The target is a putative anti-sigma regulatory factor from Desulfococcus, annotated as a serine/threonine protein kinase, and the sequence used may cover just one domain of it.

Target sequence: MGRHQTGFQLRNDLSELETLRTELERFKVKADIPEKTLLEINLILDELFTNIVSCGYRDGEEHWVKITLCRERDVLTLCVRDDGVPFNPTELPEPDRCCPMEERRIGGMGILLIRRLTDEMTYHRTDTDNVVTLRKNLPQPIRT

The starting design was a 63-residue helical minibinder: SDEEEEKRMMEWLRELYELYKEVFGNELEDEDEAREYLESRLNRRIRVFRRFIRRRRRRRRRR

Predicted complex (target, then binder):
Amino acid sequence: MGRHQTGFQLRNDLSELETLRTELERFKVKADIPEKTLLEINLILDELFTNIVSCGYRDGEEHWVKITLCRERDVLTLCVRDDGVPFNPTELPEPDRCCPMEERRIGGMGILLIRRLTDEMTYHRTDTDNVVTLRKNLPQPIRT
Amino acid sequence: SDEEEEKRMMEWLRELYELYKEVFGNELEDEDEAREYLESRLNRRIRVFRRFIRRRRRRRRRR
């Protein structure tokens, strides 16, 4: 098992969560990802994507979120890239900024979830894009 | 079939909920906010799945 990588794009629409689940199932087979790890990845990406769609765009236009996953040995690297407004998920957003009021208290729970399930989360902003990179060490190899 | 897909999705959602409980163990006991967060995310995911199935049925009928 060497290096396995996949990349795909999702429209800025929550219906794309089904596309995400399907793409992750493909990656599971390709990269031999344990079932529980895949569920954790899906949970992480559901949260990040939902935040981007809910908070990242105000113009009503079509946008694309780019997702890359790479497994090399026992390290998974996930990269999520969007062209929305600047938003650093490693810091809680200020109240009354980009998220609906009913979801503002829940934002901290999403970050806690991601931090508990990953070993590192970093963020940087280019001229046009937010880029979130996540590293997840797999536990000991799982027999399959 | 759509029924088999829905059954698999509901099983997947149960696994997702158990993972949420695993991640938020102590917080779930201490704060209603964690419970509300989990229920909100689960309900949203169910709605997304059902909308996806309805859209796919419409596209299949139009063909």

The site was largely helical. Target L39, L43, M109, L112, L113 and L117 offered a hydrophobic surface, flanked by E35, K36 and R116, while a more polar stretch included S15, E18, R21, D46 and E47. The binder lay across it with two helices joined by a loop. All structures and binding outcomes here were computed, and none was checked by experiment.

The first variant, N26D/D30P, changed a residue at the end of binder helix 1 and another in the loop, neither in steady contact with the target. This form was predicted to grip the target less tightly than the starting design. The new residues made no steady contact either, so the contacts did not explain the loss, though altered loop geometry was a possibility.

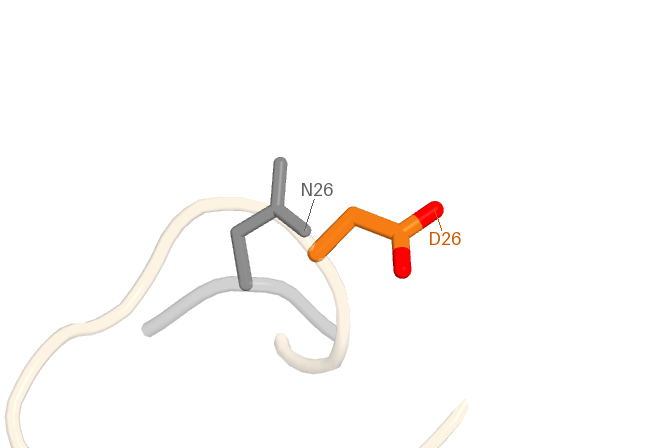
N26D, with no target residue near enough to draw; close-ups show the old side chain in gray, the new one in orange and target residues in blue. In every panel, a dashed line is a polar contact in that particular model; some don't hold up in repeat predictions, and the text doesn't count them.

L16I/V48I changed one aliphatic residue on each helix. Binder L16 had packed against target L39 and L43, and V48 against L14, S15 and L17. Versus the starting design, still the current lead, this variant was probably an equally good binder. I16 kept L43 and I48 kept L14 and S15, while binder E15 picked up L39. The small losses in packing seemed tolerable, and neither change was kept.

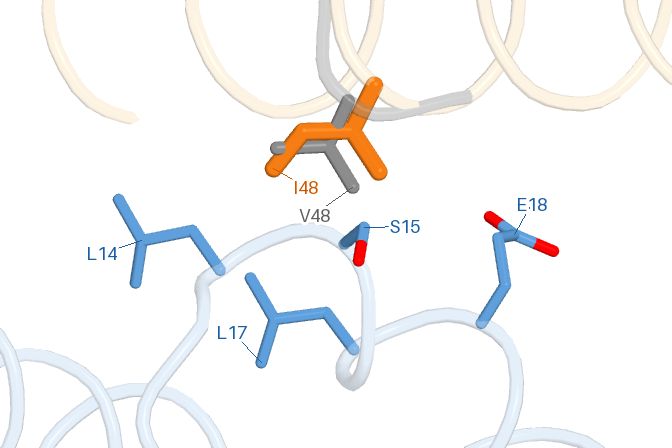
V48I beside target L14, S15, L17 and E18.

In Y20F/E27F, the binder gave up a tyrosine lying against target L43 and L113 and a loop glutamate that only grazed L112. The pair was predicted to reduce affinity. F27 packed against L112 and R116, but F20 held no steady contact, and binder V23 lost its backbone hydrogen bond to target R116. The new loop packing may not have made up for the looser seating of helix 1, although the changes could not be judged separately.

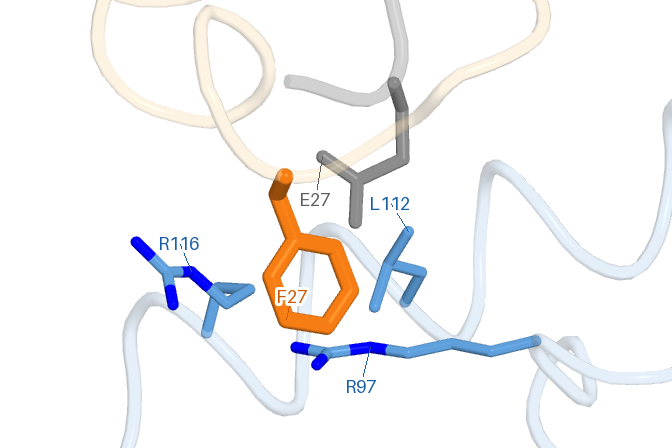
E27F with target R97, L112 and R116, the old binder superposed on the new pose.

M9F/E15K came next, both in helix 1. Binder M9 had rested on target R21, and E15 had sat close to the like charge of target E35. The computed effect on binding was favorable. K15 formed a salt bridge with E35, whereas F9 only brushed E18 and R21. Turning repulsion into attraction was the likelier explanation, but neither change was tested alone. Both were carried forward in the current lead.

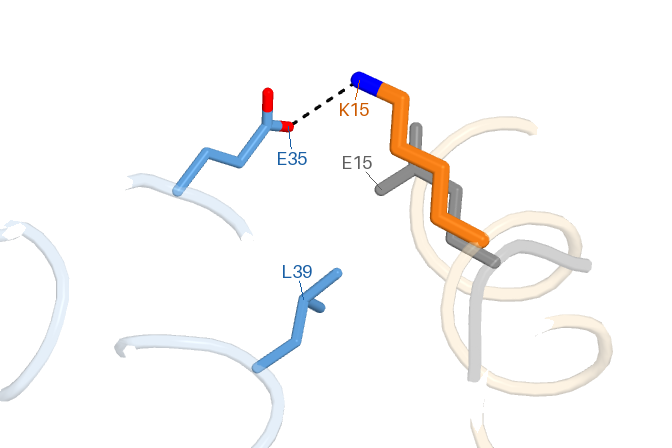
E15K with target E35 and L39.

L16Q put a polar amide in place of a binder leucine that now touched only target L43. The L16Q form was modelled as gripping the target just as tightly as the current lead. Q16 still lay against L43, presumably through its methylene groups. Together with the earlier isoleucine, this suggested that the position did not specifically need leucine. The change was not retained.

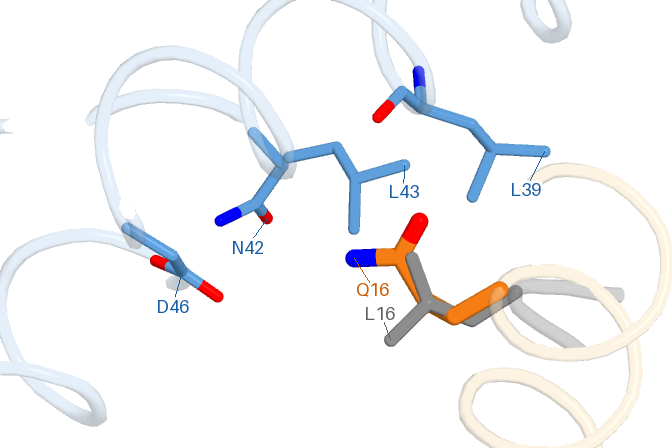
L16Q among target L39, N42, L43 and D46.

V48K introduced a charge where the binder's valine had nestled against target L14, S15 and L17. Versus the current lead, this variant was probably the weaker binder. K48 kept only L14, although binder R55 gained a hydrogen bond to S15. Since isoleucine had been tolerated, this partly hydrophobic patch seemed to prefer a compact, branched side chain to a long, charged one.

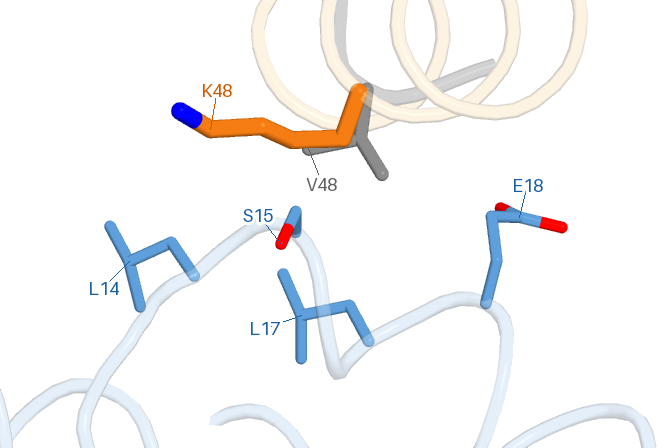
V48K next to target L14, S15, L17 and E18.

V23W enlarged a binder residue that packed against target L113, R116 and L117 and made a backbone hydrogen bond to R116. The change was predicted to lower affinity. W23 touched the same residues, but the hydrogen bond disappeared, as did the packing of binder F24 on L112 and Y37 on E47. The indole was probably too bulky to sit there without disturbing its neighbors.

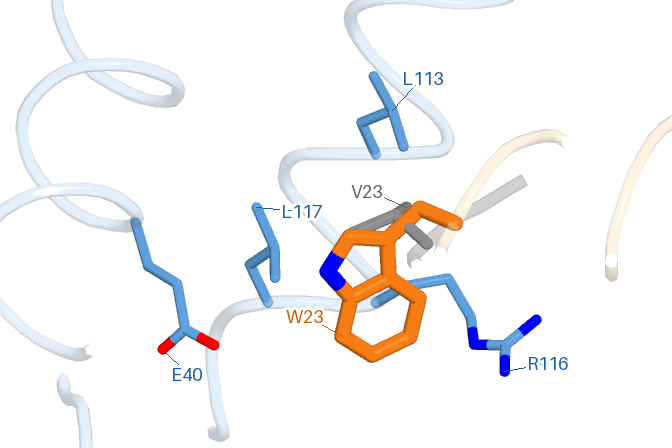
V23W with target E40, L113, R116 and L117.

Y37A/R45M changed two well-connected residues of helix 2. Binder Y37 had hydrogen-bonded to target E47 and packed against E47, M109 and G110. R45 had formed salt bridges with E18 and D46, packed on L17 and hydrogen-bonded to its backbone, despite the nearby positive charge of R21. The predicted effect was severely detrimental. A37 hardly reached M109, and M45 merely lay against D46. Losing the ring, the polar network or both could have accounted for this.

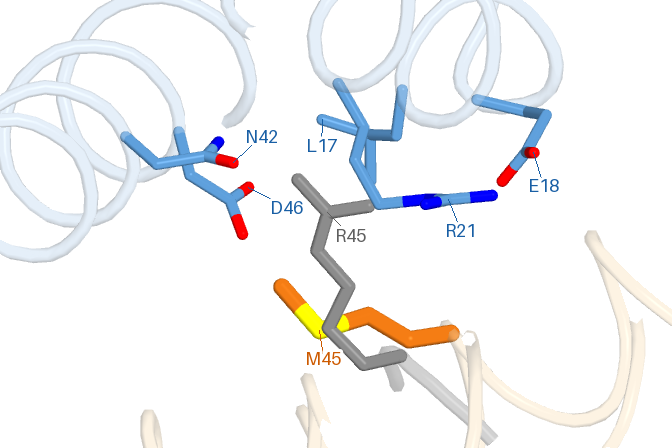
R45M amid target L17, E18, R21, N42 and D46.

F9D/F24D replaced two binder phenylalanines with aspartate. F9 had only skimmed target E18 and R21, while F24 had packed against M109, L112 and L113. This form was expected to grip the target far less tightly. D9 gained a salt bridge with R21, but D24 made no steady contact. A short carboxylate is a poor partner for methionine and leucine, so position 24 was the more likely culprit, though it was not isolated.

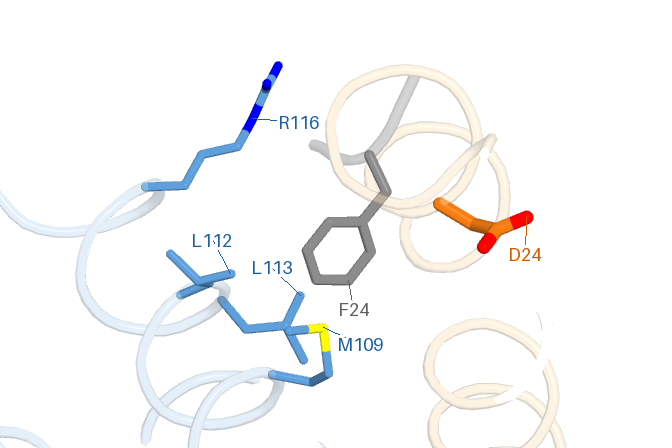
F24D facing target M109, L112, L113 and R116.

E29I changed a binder loop glutamate that had no steady contact with the target. Versus the current lead, this variant was probably the stronger binder. I29 packed against target L112, apparently extending the hydrophobic interface into the loop. Elsewhere, binder L16 regained L39, Y20 hydrogen-bonded to E47 and E33 formed a salt bridge with R105. Some contacts went, including the V23 backbone hydrogen bond, which therefore seemed dispensable. E29I joined M9F/E15K in the current lead.

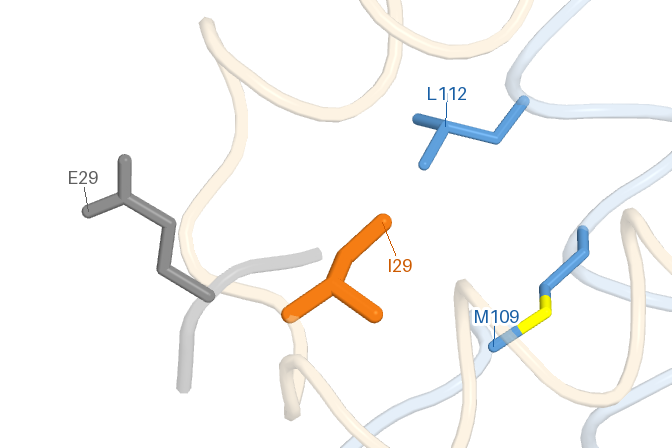
E29I with target M109 and L112, the old binder superposed on the new pose.

Y37F removed just the hydroxyl from a binder tyrosine that packed on target E47 and M109 and hydrogen-bonded to E47 and the backbone of G110. Compared with the current lead, it was predicted to preserve affinity. F37 lost the hydrogen bonds but kept the packing and added L113. The ring thus appeared to matter more than the hydroxyl, or its extra packing made up the difference. The current lead kept its tyrosine.

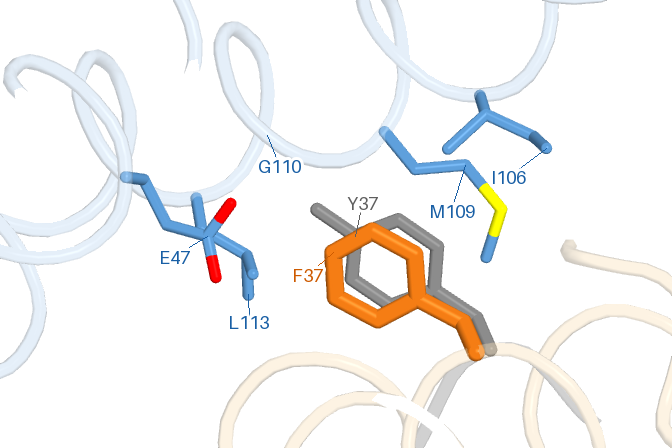
Y37F with target E47, I106, M109, G110 and L113.

V48I/F49K altered adjacent residues in helix 2. By then binder V48 touched only target S15, and F49 had glancing contact with E18 and R21. The modelled effect on binding was neutral. I48 reached L17 as well as S15, and K49 formed a salt bridge with E18 but also came close to R21. Attraction and repulsion may have cancelled on this mixed-charge surface, and the pair was not adopted.

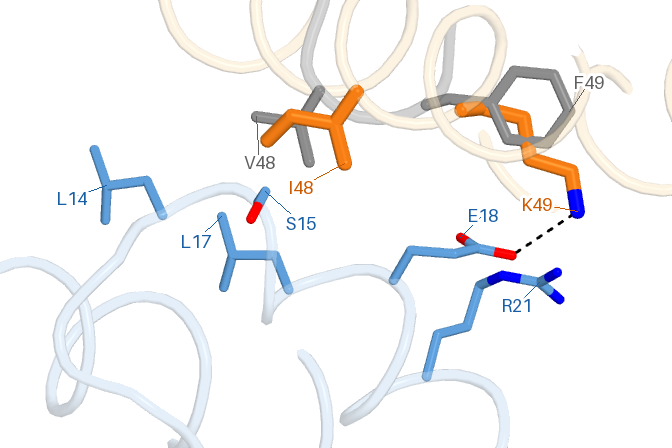
V48I/F49K alongside target L14, S15, L17, E18 and R21.

R45Y/F49L replaced the binder arginine that engaged target L17, E18 and D46, together with the lightly touching F49. This form was predicted to hold the target much less tightly. Y45 made only a hydrogen bond to D46, L49 had no steady contact, and binder V48 and F52 lost their packing on S15 and E18. Because position 49 had already accepted lysine, the arginine was the likelier loss: a neutral phenol cannot reproduce its salt bridges.

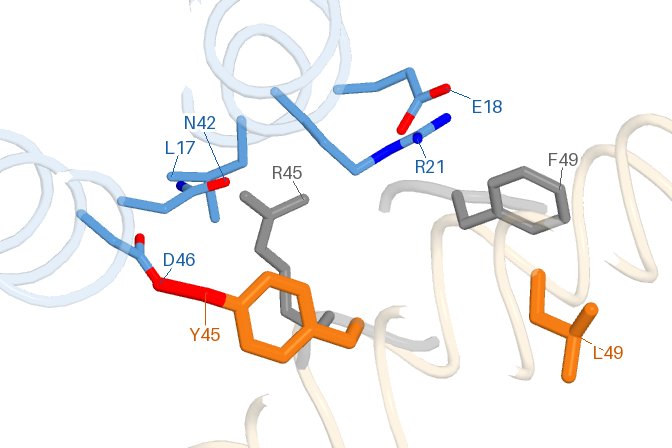
R45Y/F49L near target L17, E18, R21, N42 and D46.

E27L changed a binder loop residue that, in the current lead, packed on target L112 and formed a salt bridge with R116. The variant was probably an equally good binder. L27 packed against both residues, and binder N26 gained a backbone hydrogen bond to R116. These contacts seemed a fair exchange for the salt bridge, and the current lead stayed as it was.

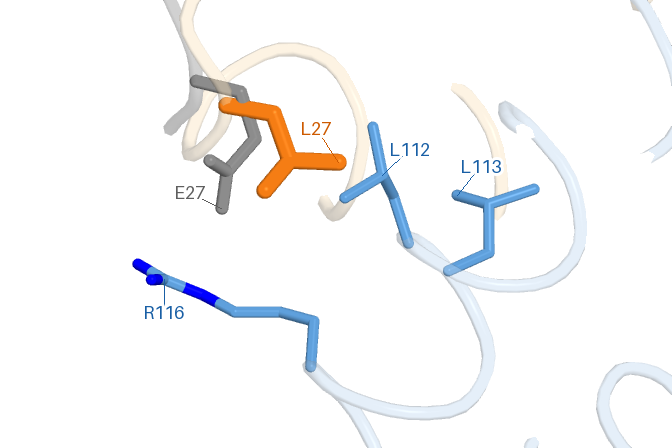
E27L with target L112, L113 and R116.

W12Y/Y20K changed two aromatics of helix 1. Binder W12 had lain against target R21 and L39, while Y20 had packed on L43 and L113 and hydrogen-bonded to E47. The pair was predicted to leave affinity about the same. Y12 kept the tryptophan's partners and added packing and a hydrogen bond with N42. K20 lost the bond to E47 but still touched both leucines, presumably with its aliphatic stem. Keeping those surfaces covered may have been enough, and neither change was carried forward.

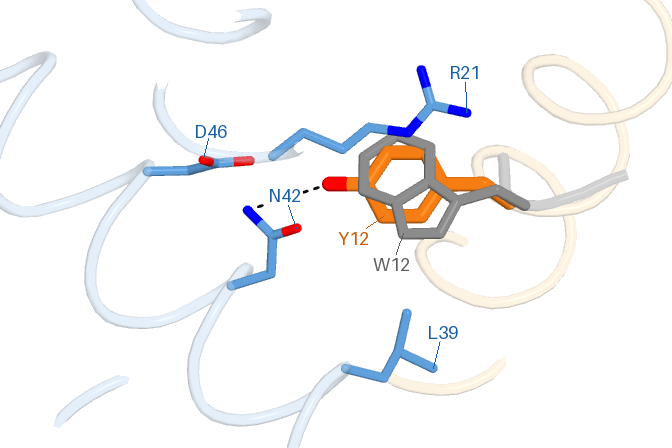
W12Y with target R21, L39, N42 and D46.

F24M/E36A replaced the binder phenylalanine resting on target M109 and L113, and a helix 2 glutamate with no steady contact. The computed effect was neutral, leaving the current lead in place. M24 kept M109 but lost L113, and A36 stayed clear of the target. Set beside the aspartate variant, this suggested that position 24 needed hydrophobic character more than a ring.

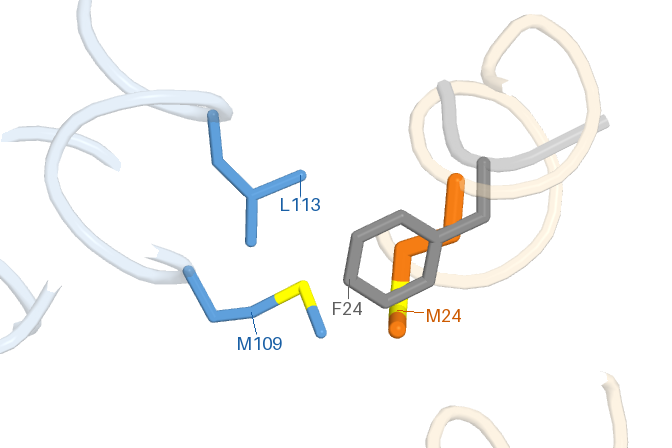
F24M against target M109 and L113.

W12A/R45V shortened both the binder tryptophan lying on target R21 and L39 and the arginine that engaged L17, E18 and D46. This form was predicted to grip the target far less tightly. No reliable bound pose emerged, so no new contacts could be assigned. Stripping a large contact residue from each helix probably left too little to fix the binder's position, though their separate contributions were unknown.

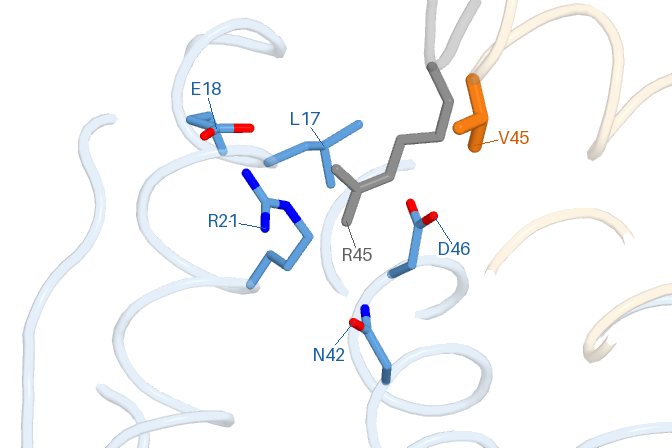
R45V with target L17, E18, R21, N42 and D46.

The best design overall was M9F/E15K/E29I, which had a confidently modelled interface and was predicted to bind better than the start.

Final sequence: SDEEEEKRFMEWLRKLYELYKEVFGNELIDEDEAREYLESRLNRRIRVFRRFIRRRRRRRRRR

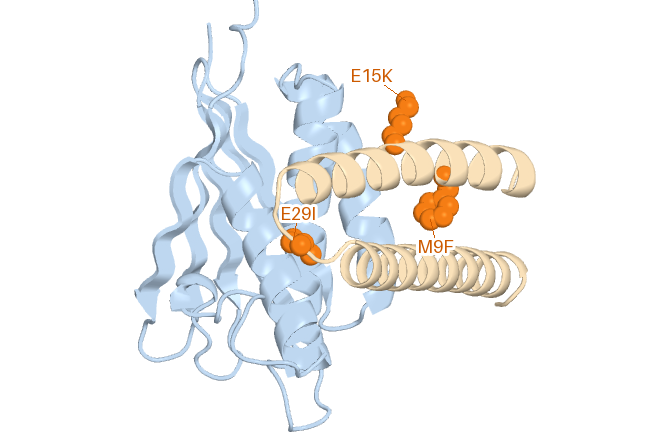
The whole final complex, with the target in pale blue, the binder in pale orange and the side chains that differ from the start as orange spheres.

For this target, the predictions favored a hydrophobic face bordered by matched charges. Binder L16, L19, Y20, V23 and F24 covered the surface running from target L39 and L43 to M109, L113 and L117, and isoleucine at 29 extended that cover to L112. A small side chain suited position 23, a sizeable hydrophobic one suited 24, and valine or isoleucine suited 48. Either tryptophan or tyrosine served at 12, and tyrosine or phenylalanine at 37. Positions 16, 27 and 49 allowed more varied chemistry.

Among the charges, the predictions favored lysine at binder position 15 opposite target E35 and, most strongly, arginine at 45 between E18 and D46. Every variant lacking that arginine was predicted to bind far worse, although each carried a second change. Binder E22 and R41 also paired with target K36 and E47, but were never varied. The models argued against tryptophan at 23 and lysine at 48 and, on the evidence of paired changes, against aspartate at 24, alanine at 12 or 37, and the N26D/D30P and Y20F/E27F combinations.